Client: The target is a eukaryotic peptidyl-tRNA hydrolase.

Target sequence: MPPKNAVLVMYVVLRRDLLTELKWPIGALVAQACHASTAVLWTHKDDSSTVDYMANMGSMRKVLLEVKNEQELKSISDTLISQKIDHNLWIEQPENIATCIALKPYPRNDVQPFLKHLSLFS

Starting minibinder sequence: MLEYLKKLNKAYTEGMLEPENAVKFKKKFGALLAEVEKIKDPKEKEAAERKVLVPMTAEGHANKPV

Co-folded model of the target and the binder:
């Protein structure tokens, strides 16, 4: 068994202001993370990291991070695009606003430097 | 913001909400938007628009299929 071949993690970044400012119910916030996660996994279903992540389904790991608002969320997406890091930026309808990012499964060290400034969504 | 809120009201009431919820939503938020439209002072209008935005999206998401 390869000992440290990178544990795959899905990073998820969710806007806290949906909860604190827009007062969306908790279920709607959870749904945003589900939407983004589902979309990124399906879009990249044939990628080896996605296949490997899903093959070890009992041990799937996600890290849920927060950002302050839509502008900061989009700034994270812009950074990920510039670094060629696959992710989904979920645009919620009918509001037509970005709510959540989910990254494709990656080894932590490949993506953590771009996300290390963000706090856990607690 | 008023035009955006009108579009949200239409989107929710014309397909996203179940019919009985759509009727209630349209009545409530249609009336609120009509009152906002009458406001002349730009600062007061913007404040009133924000006061409609929050409950509109919260109630929309509480009542739409997830």
């Amino acid at each position: 068994m390869p000992p440290k071949n990178a544990v795959l993690v899905m990073y998820v970044v969710l806007r806290r202001d949906l909860l604190t400012e827009l007062k969306w119910p908790i279920g709607a916030l959870v749904a945003q993370a589900c939407h983004a996660s589902t979309a990124v996994l399906w879009t990249h279903k044939d990628d080896s990291s996605t296949v490997d992540y899903m093959a070890n389904m009992g041990s799937m790991r996600k890290v849920l991070l927060e950002v302050k608002n839509e502008q900061e969320l989009k700034s994270i997406s812009d950074t990920l695009i510039s670094q060629k890091i696959d992710h989904n930026l979920w645009i919620e309808q009918p509001e037509n606003i970005a709510t959540c990012i989910a990254l494709k499964p990656y080894p932590r060290n490949d993506v953590q430097p771009f996300l290390k400034h963000l706090s856990l969504f607690s | 913001m008023l035009e955006y809120l009108k579009k949200l009201n239409k989107a929710y009431t014309e397909g996203m909400l179940e019919p009985e919820n759509a009727v209630k939503f349209k009545k409530k938020f249609g009336a609120l938007l009509a009152e906002v439209e009458k406001i002349k002072d730009p600062k007061e209008k913007e404040a009133a628009e924000r006061k409609v935005l929050v409950p509109m999206t919260a109630e929309g998401h509480a009542n739409k299929p997830v």

Consultant: All structures and binding effects here are computed rather than measured.

Client: Up, down or flat: predicted binding after Y to W at position 4, L to F at position 8 and H to N at position 61?

Consultant: Far down, with no reliable pose. In the starting binder, Y4 hydrogen-bonds to the backbone of target E95, and L8 rests against target P94 and E95. Binder H61 touches target W24, A28 and E92 and hydrogen-bonds to E95. The edits all disturb the surroundings of E95, but none can be blamed individually.

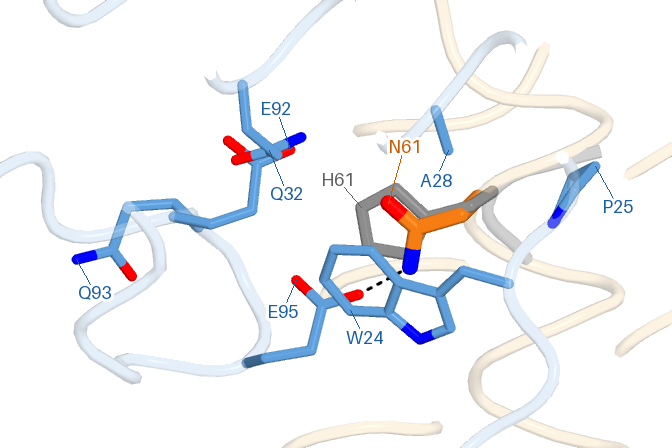
H to N at position 61 near target W24, A28, E92 and E95, with the old side chain gray, the new one orange and target residues blue. Throughout, dashed lines are the polar contacts of just the one model drawn; some don't hold up in repeat predictions, and the text doesn't count them.

Client: Would L to Y at position 8 be expected to mature affinity?

Consultant: No, predicted affinity erodes sharply, and the binder has no dependable placement. L8, in its first helix, lies against the target loop at P94 and E95. A larger, rigid ring with a polar tip probably does not fit there.

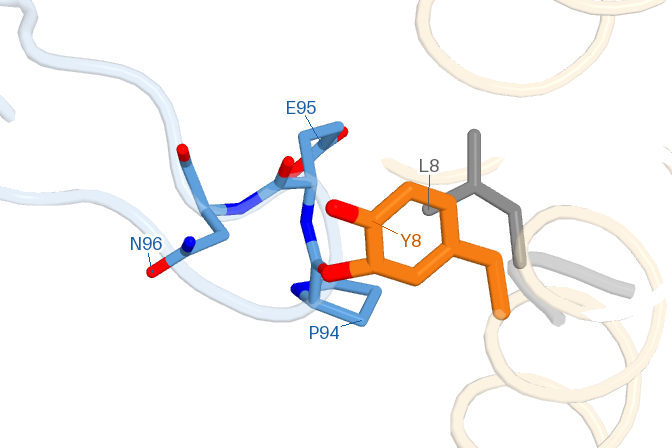
L to Y at position 8, with target P94, E95 and N96.

Client: Where does the variant with H to V at position 61 stand against the baseline, our best design so far?

Consultant: Far behind in predicted binding, without a trustworthy pose. From the binder's third helix, H61 both packs against target W24 and hydrogen-bonds to E95. Valine is short and nonpolar, so it presumably lacks the reach and cannot supply that bond.

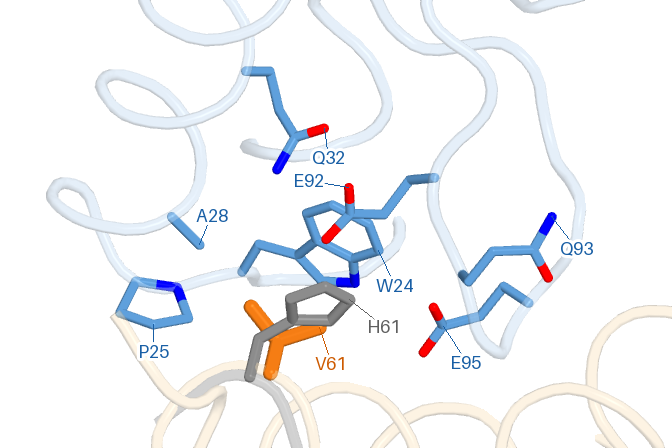
H to V at position 61, laid onto the earlier pose, with target W24, A28, E92 and E95.

Client: Up, down or flat after H to Q at position 61?

Consultant: Up in the prediction, so this becomes the baseline. Binder Q61 keeps the packing on target W24 and E92 and the hydrogen bond to E95. It gives up A28 in this model but adds a hydrogen bond to E92. A flexible amide that can donate to both glutamates plausibly explains the gain.

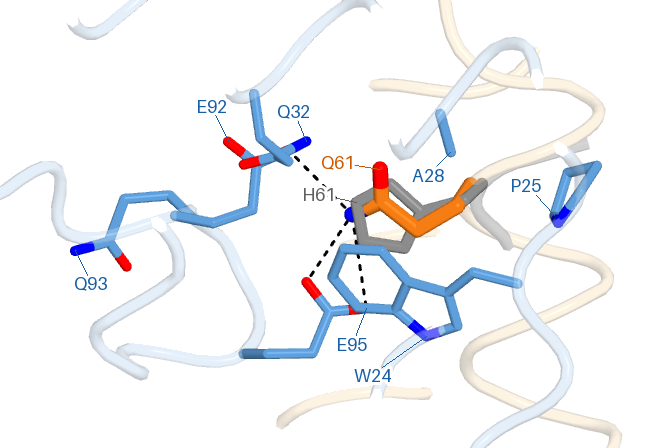
H to Q at position 61, with target W24, A28, E92 and E95.

Client: Would V to I at position 66 count as affinity-maturing?

Consultant: No, predicted affinity stays flat, and the baseline stands. The binder's last residue touches target A31 either way, and the extra carbon seems to add little.

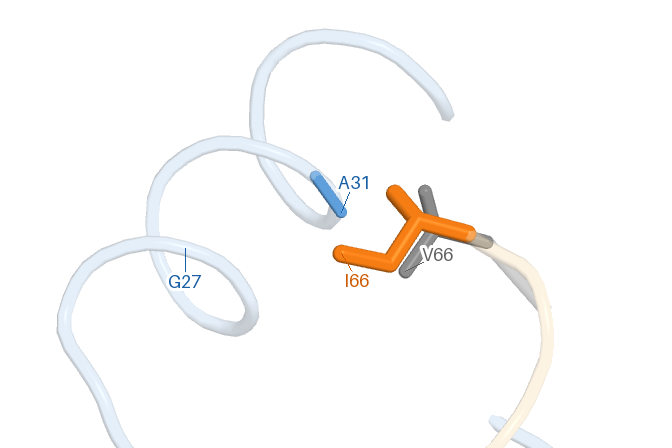
V to I at position 66, with target G27 and A31.

Client: Where does V to E at position 66 leave us?

Consultant: Behind the baseline in modelled binding. Binder V66 lies against target A31, whereas E66 finds no lasting contact. That small nonpolar patch appears to suit valine or isoleucine better than a charged group that prefers water.

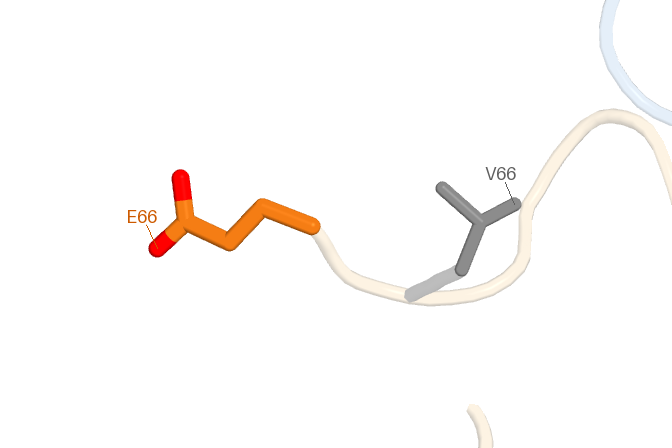
V to E at position 66, with the old binder laid onto the new pose and no target residue near enough to draw.

Client: Up, down or flat after A to W at position 58?

Consultant: Down, by the prediction. Binder A58 only grazes the target from L22 to P25. W58 packs against K23, W24 and P25 and hydrogen-bonds to the K23 backbone, while binder L53 gains target L22 and Q61 gains A28. However, binder T57 loses its packing on W24 and E95, and Q61 its packing on E92. The bulky ring may shift the third helix, trading valuable contacts for less useful ones.

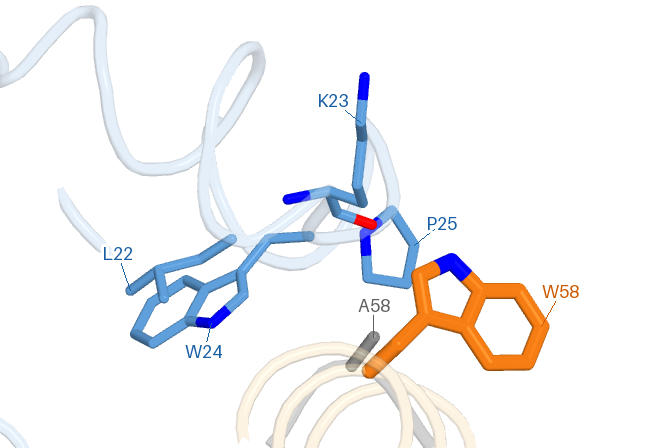
A to W at position 58, with target L22, K23, W24 and P25.

Client: Would Y to W at position 4 with L to Q at position 53 mature affinity?

Consultant: No, the predicted loss is large, and no convincing pose emerges. Binder L53 only brushes target L22, while Y4 packs on E95 and bonds to its backbone. That makes losing the tyrosine the likelier cause, though the edits are not separated.

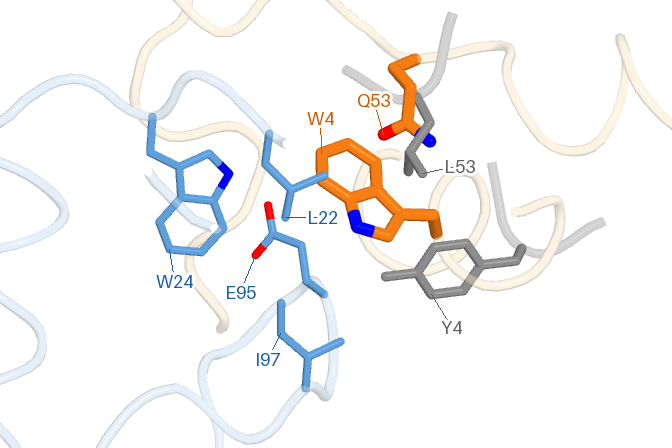
Y to W at position 4 and L to Q at position 53, laid onto the earlier pose, with target L22, W24, E95 and I97.

Client: Where does the variant with Y to V at position 4 and M to A at position 16 stand?

Consultant: Far behind the baseline in predicted binding. Binder Y4 holds target E95, and M16 covers Q93 and P94. Neither smaller replacement keeps a steady contact. The first helix probably loses its grip at both ends, though each edit's share is unknown.

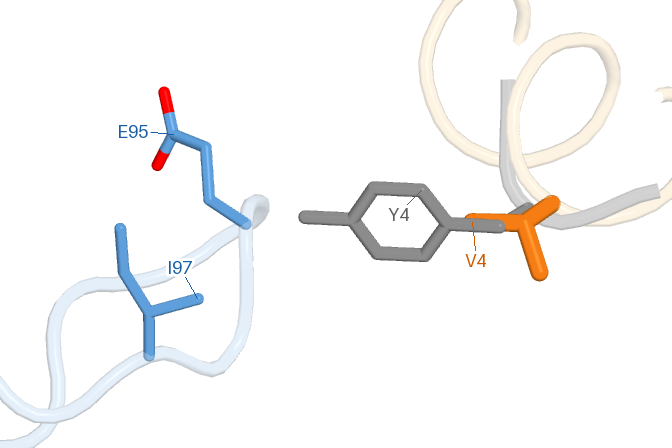
Y to V at position 4, with target E95 and I97.

Client: Up, down or flat after M to Y at position 16 and V to A at position 23?

Consultant: Predicted binding goes up, and both edits join the baseline. Binder Y16 covers target Q93 and P94 as methionine does, and aromatic rings often stack well on proline. Position 23, in the binder's second helix, has no steady target contact before or after. Better packing by Y16 is plausible, but an effect of A23 on the fold cannot be excluded.

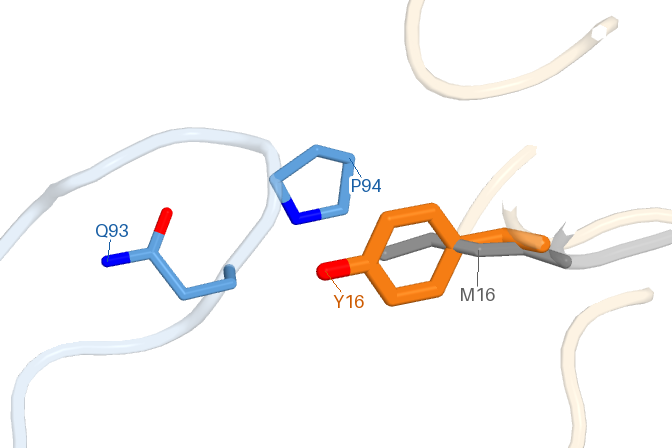
M to Y at position 16, with target Q93 and P94.

Client: Would K to R at position 45 be an affinity-maturing edit?

Consultant: No, computed affinity stays flat, so the baseline is unchanged. The edit preserves the positive charge at a site in the binder's third helix where neither residue engages the target.

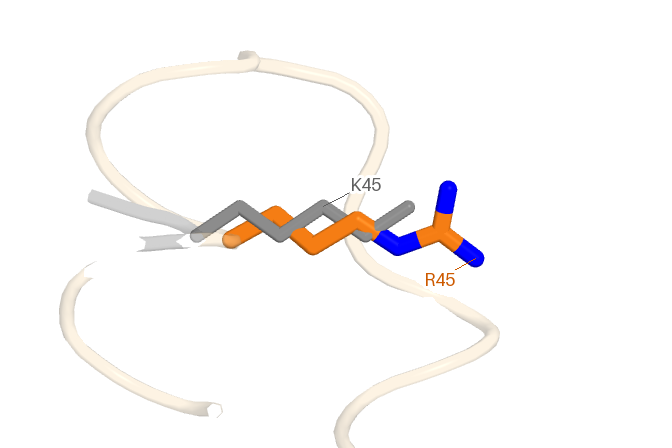
K to R at position 45, with no target residue near enough to draw.

Client: Where does A to L at position 62 stand?

Consultant: Level with the baseline in the prediction, so it is not kept. Binder A62 hardly reaches target P25, whereas L62 packs against it, and binder Q61 picks up A28. There seems to be room for leucine, but the added contact brings no clear benefit.

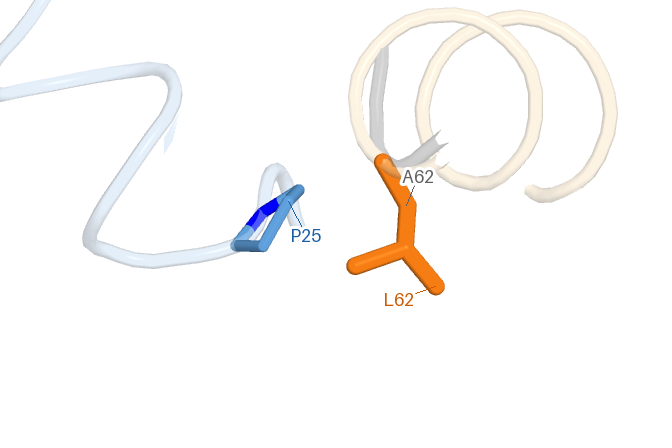
A to L at position 62, with target P25.

Client: Up, down or flat after Y to M at position 12 and V to I at position 66?

Consultant: Down in modelled binding. Binder Y12 packs on target P94 and E95 and hydrogen-bonds to E95, while M12 retains only P94. Binder I66 touches G27 as well as A31, Q61 gains A28, and K64 forms a salt bridge with E95, yet these do not compensate. Since I66 alone is neutral on an earlier baseline, losing the tyrosine's hold on E95 is the likely cause.

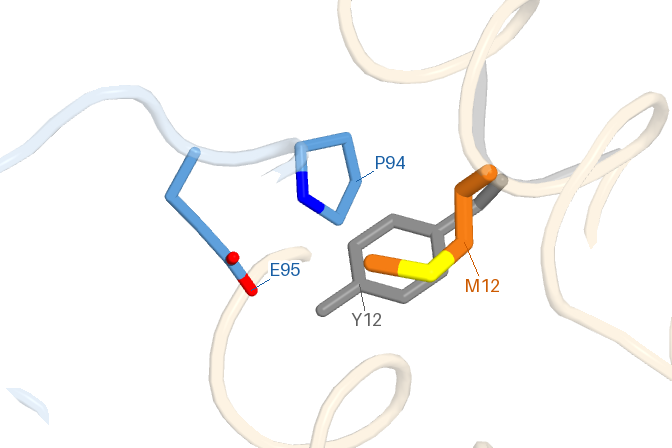
Y to M at position 12, with target P94 and E95.

Client: Would L to F at position 8 with Q to K at position 61 mature affinity?

Consultant: No, predicted affinity falls steeply, and the pose is unreliable. Lysine might seem suited to target E92 and E95, but it replaces an amide already bonded to both and packed against W24. Phenylalanine also puts a ring at binder position 8, where tyrosine alone does badly. Either edit could be responsible.

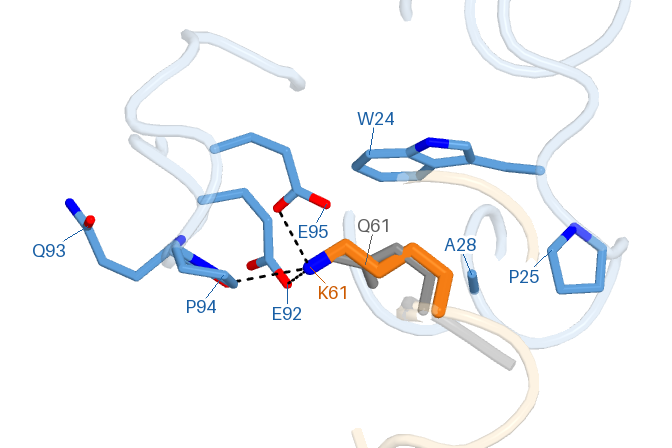
Q to K at position 61, with target W24, E92, P94 and E95.

Client: Where does P to D at position 65 stand?

Consultant: Ahead in predicted binding, and it becomes the baseline. Neither residue has a steady target contact, so contacts do not explain the gain. Replacing proline may let the binder's tail settle differently beside its K64, but that is conjecture.

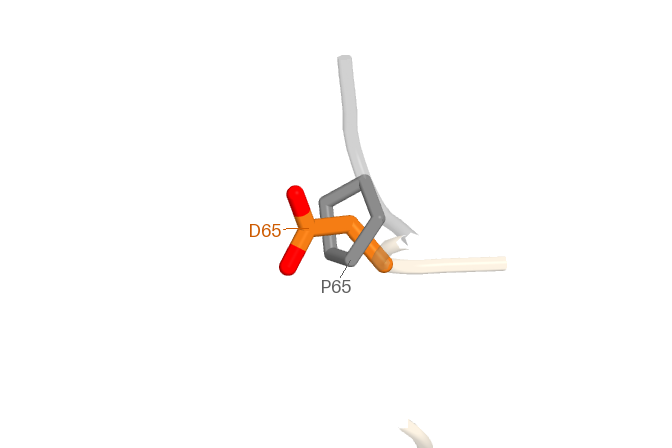
P to D at position 65, with no target residue near enough to draw.

Client: Up, down or flat after E to S at position 18, K to R at position 45 and P to A at position 55?

Consultant: Up in the prediction, and all three carry forward. None of these binder positions holds a target contact before or after. Alanine may steady the third helix better than proline, next to the contacting binder residues V54 and T57. R45 alone is neutral on an earlier baseline, but the effects of S18 and A55 cannot be separated.

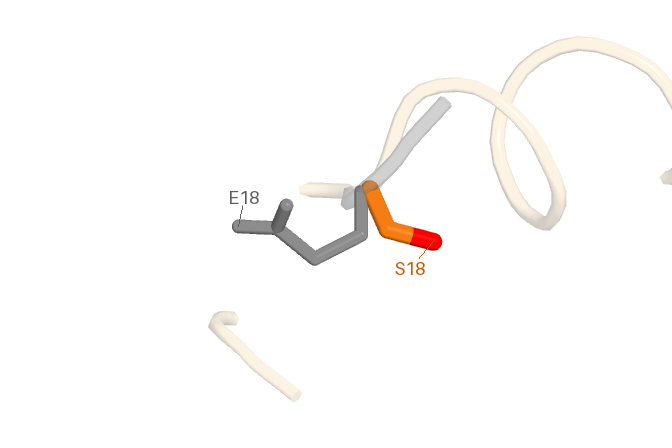
E to S at position 18, with no target residue near enough to draw.

Client: Would R to T at position 50 mature affinity?

Consultant: No, predicted affinity stays flat, and R50 remains. Binder R50 forms a salt bridge with target E21, and T50 has no lasting contact. The bridge apparently contributes little, perhaps because water competes for both charges.

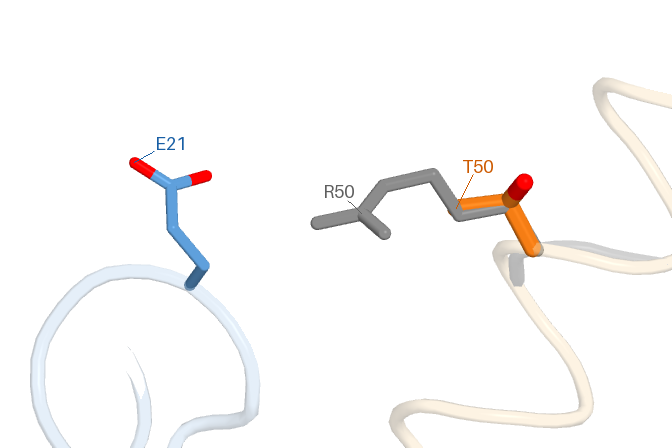
R to T at position 50, with target E21.

Client: Which design is best overall?

Consultant: The current baseline, predicted to bind far better than the start, with a confidently modelled interface. It carries Y16, S18, A23, R45, A55, Q61 and D65.

Final sequence: MLEYLKKLNKAYTEGYLSPENAAKFKKKFGALLAEVEKIKDPKEREAAERKVLVAMTAEGQANKDV

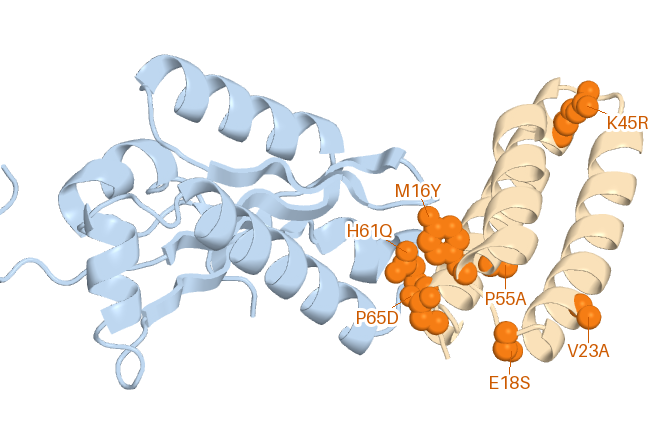
The final complex, with the target pale blue, the binder pale orange and side chains that differ from the start as orange spheres.

Client: What does this target want from a binder?

Consultant: The predictions favor a close fit around the target loop from E92 to E95 and around W24. On the binder's first helix, they favor tyrosines at 4 and 12 to hydrogen-bond with the backbone and side of that loop at E95, leucine at 8, and A11 and Y16 against target P94. The evidence for the tyrosines comes from combined edits.

On the third helix, they favor glutamine at 61, which packs on target W24 and bonds to E92 and E95. Binder T57 bonds to W24, L53 and V54 cover L22, and K64 just beyond the helix pairs with E92 and bonds to the Q93 backbone, though none of those four is tested alone. A nonpolar residue suits position 66, while the salt bridge from 50 looks dispensable.

The predictions argue against aromatic rings at binder position 8, valine at 61, tryptophan at 58, glutamate at 66, and probably replacing Y4 or Y12. Removing prolines away from the contacts accompanies predicted gains, whereas added packing is no guarantee of one, especially when it disturbs the hold on target W24, E92 and E95.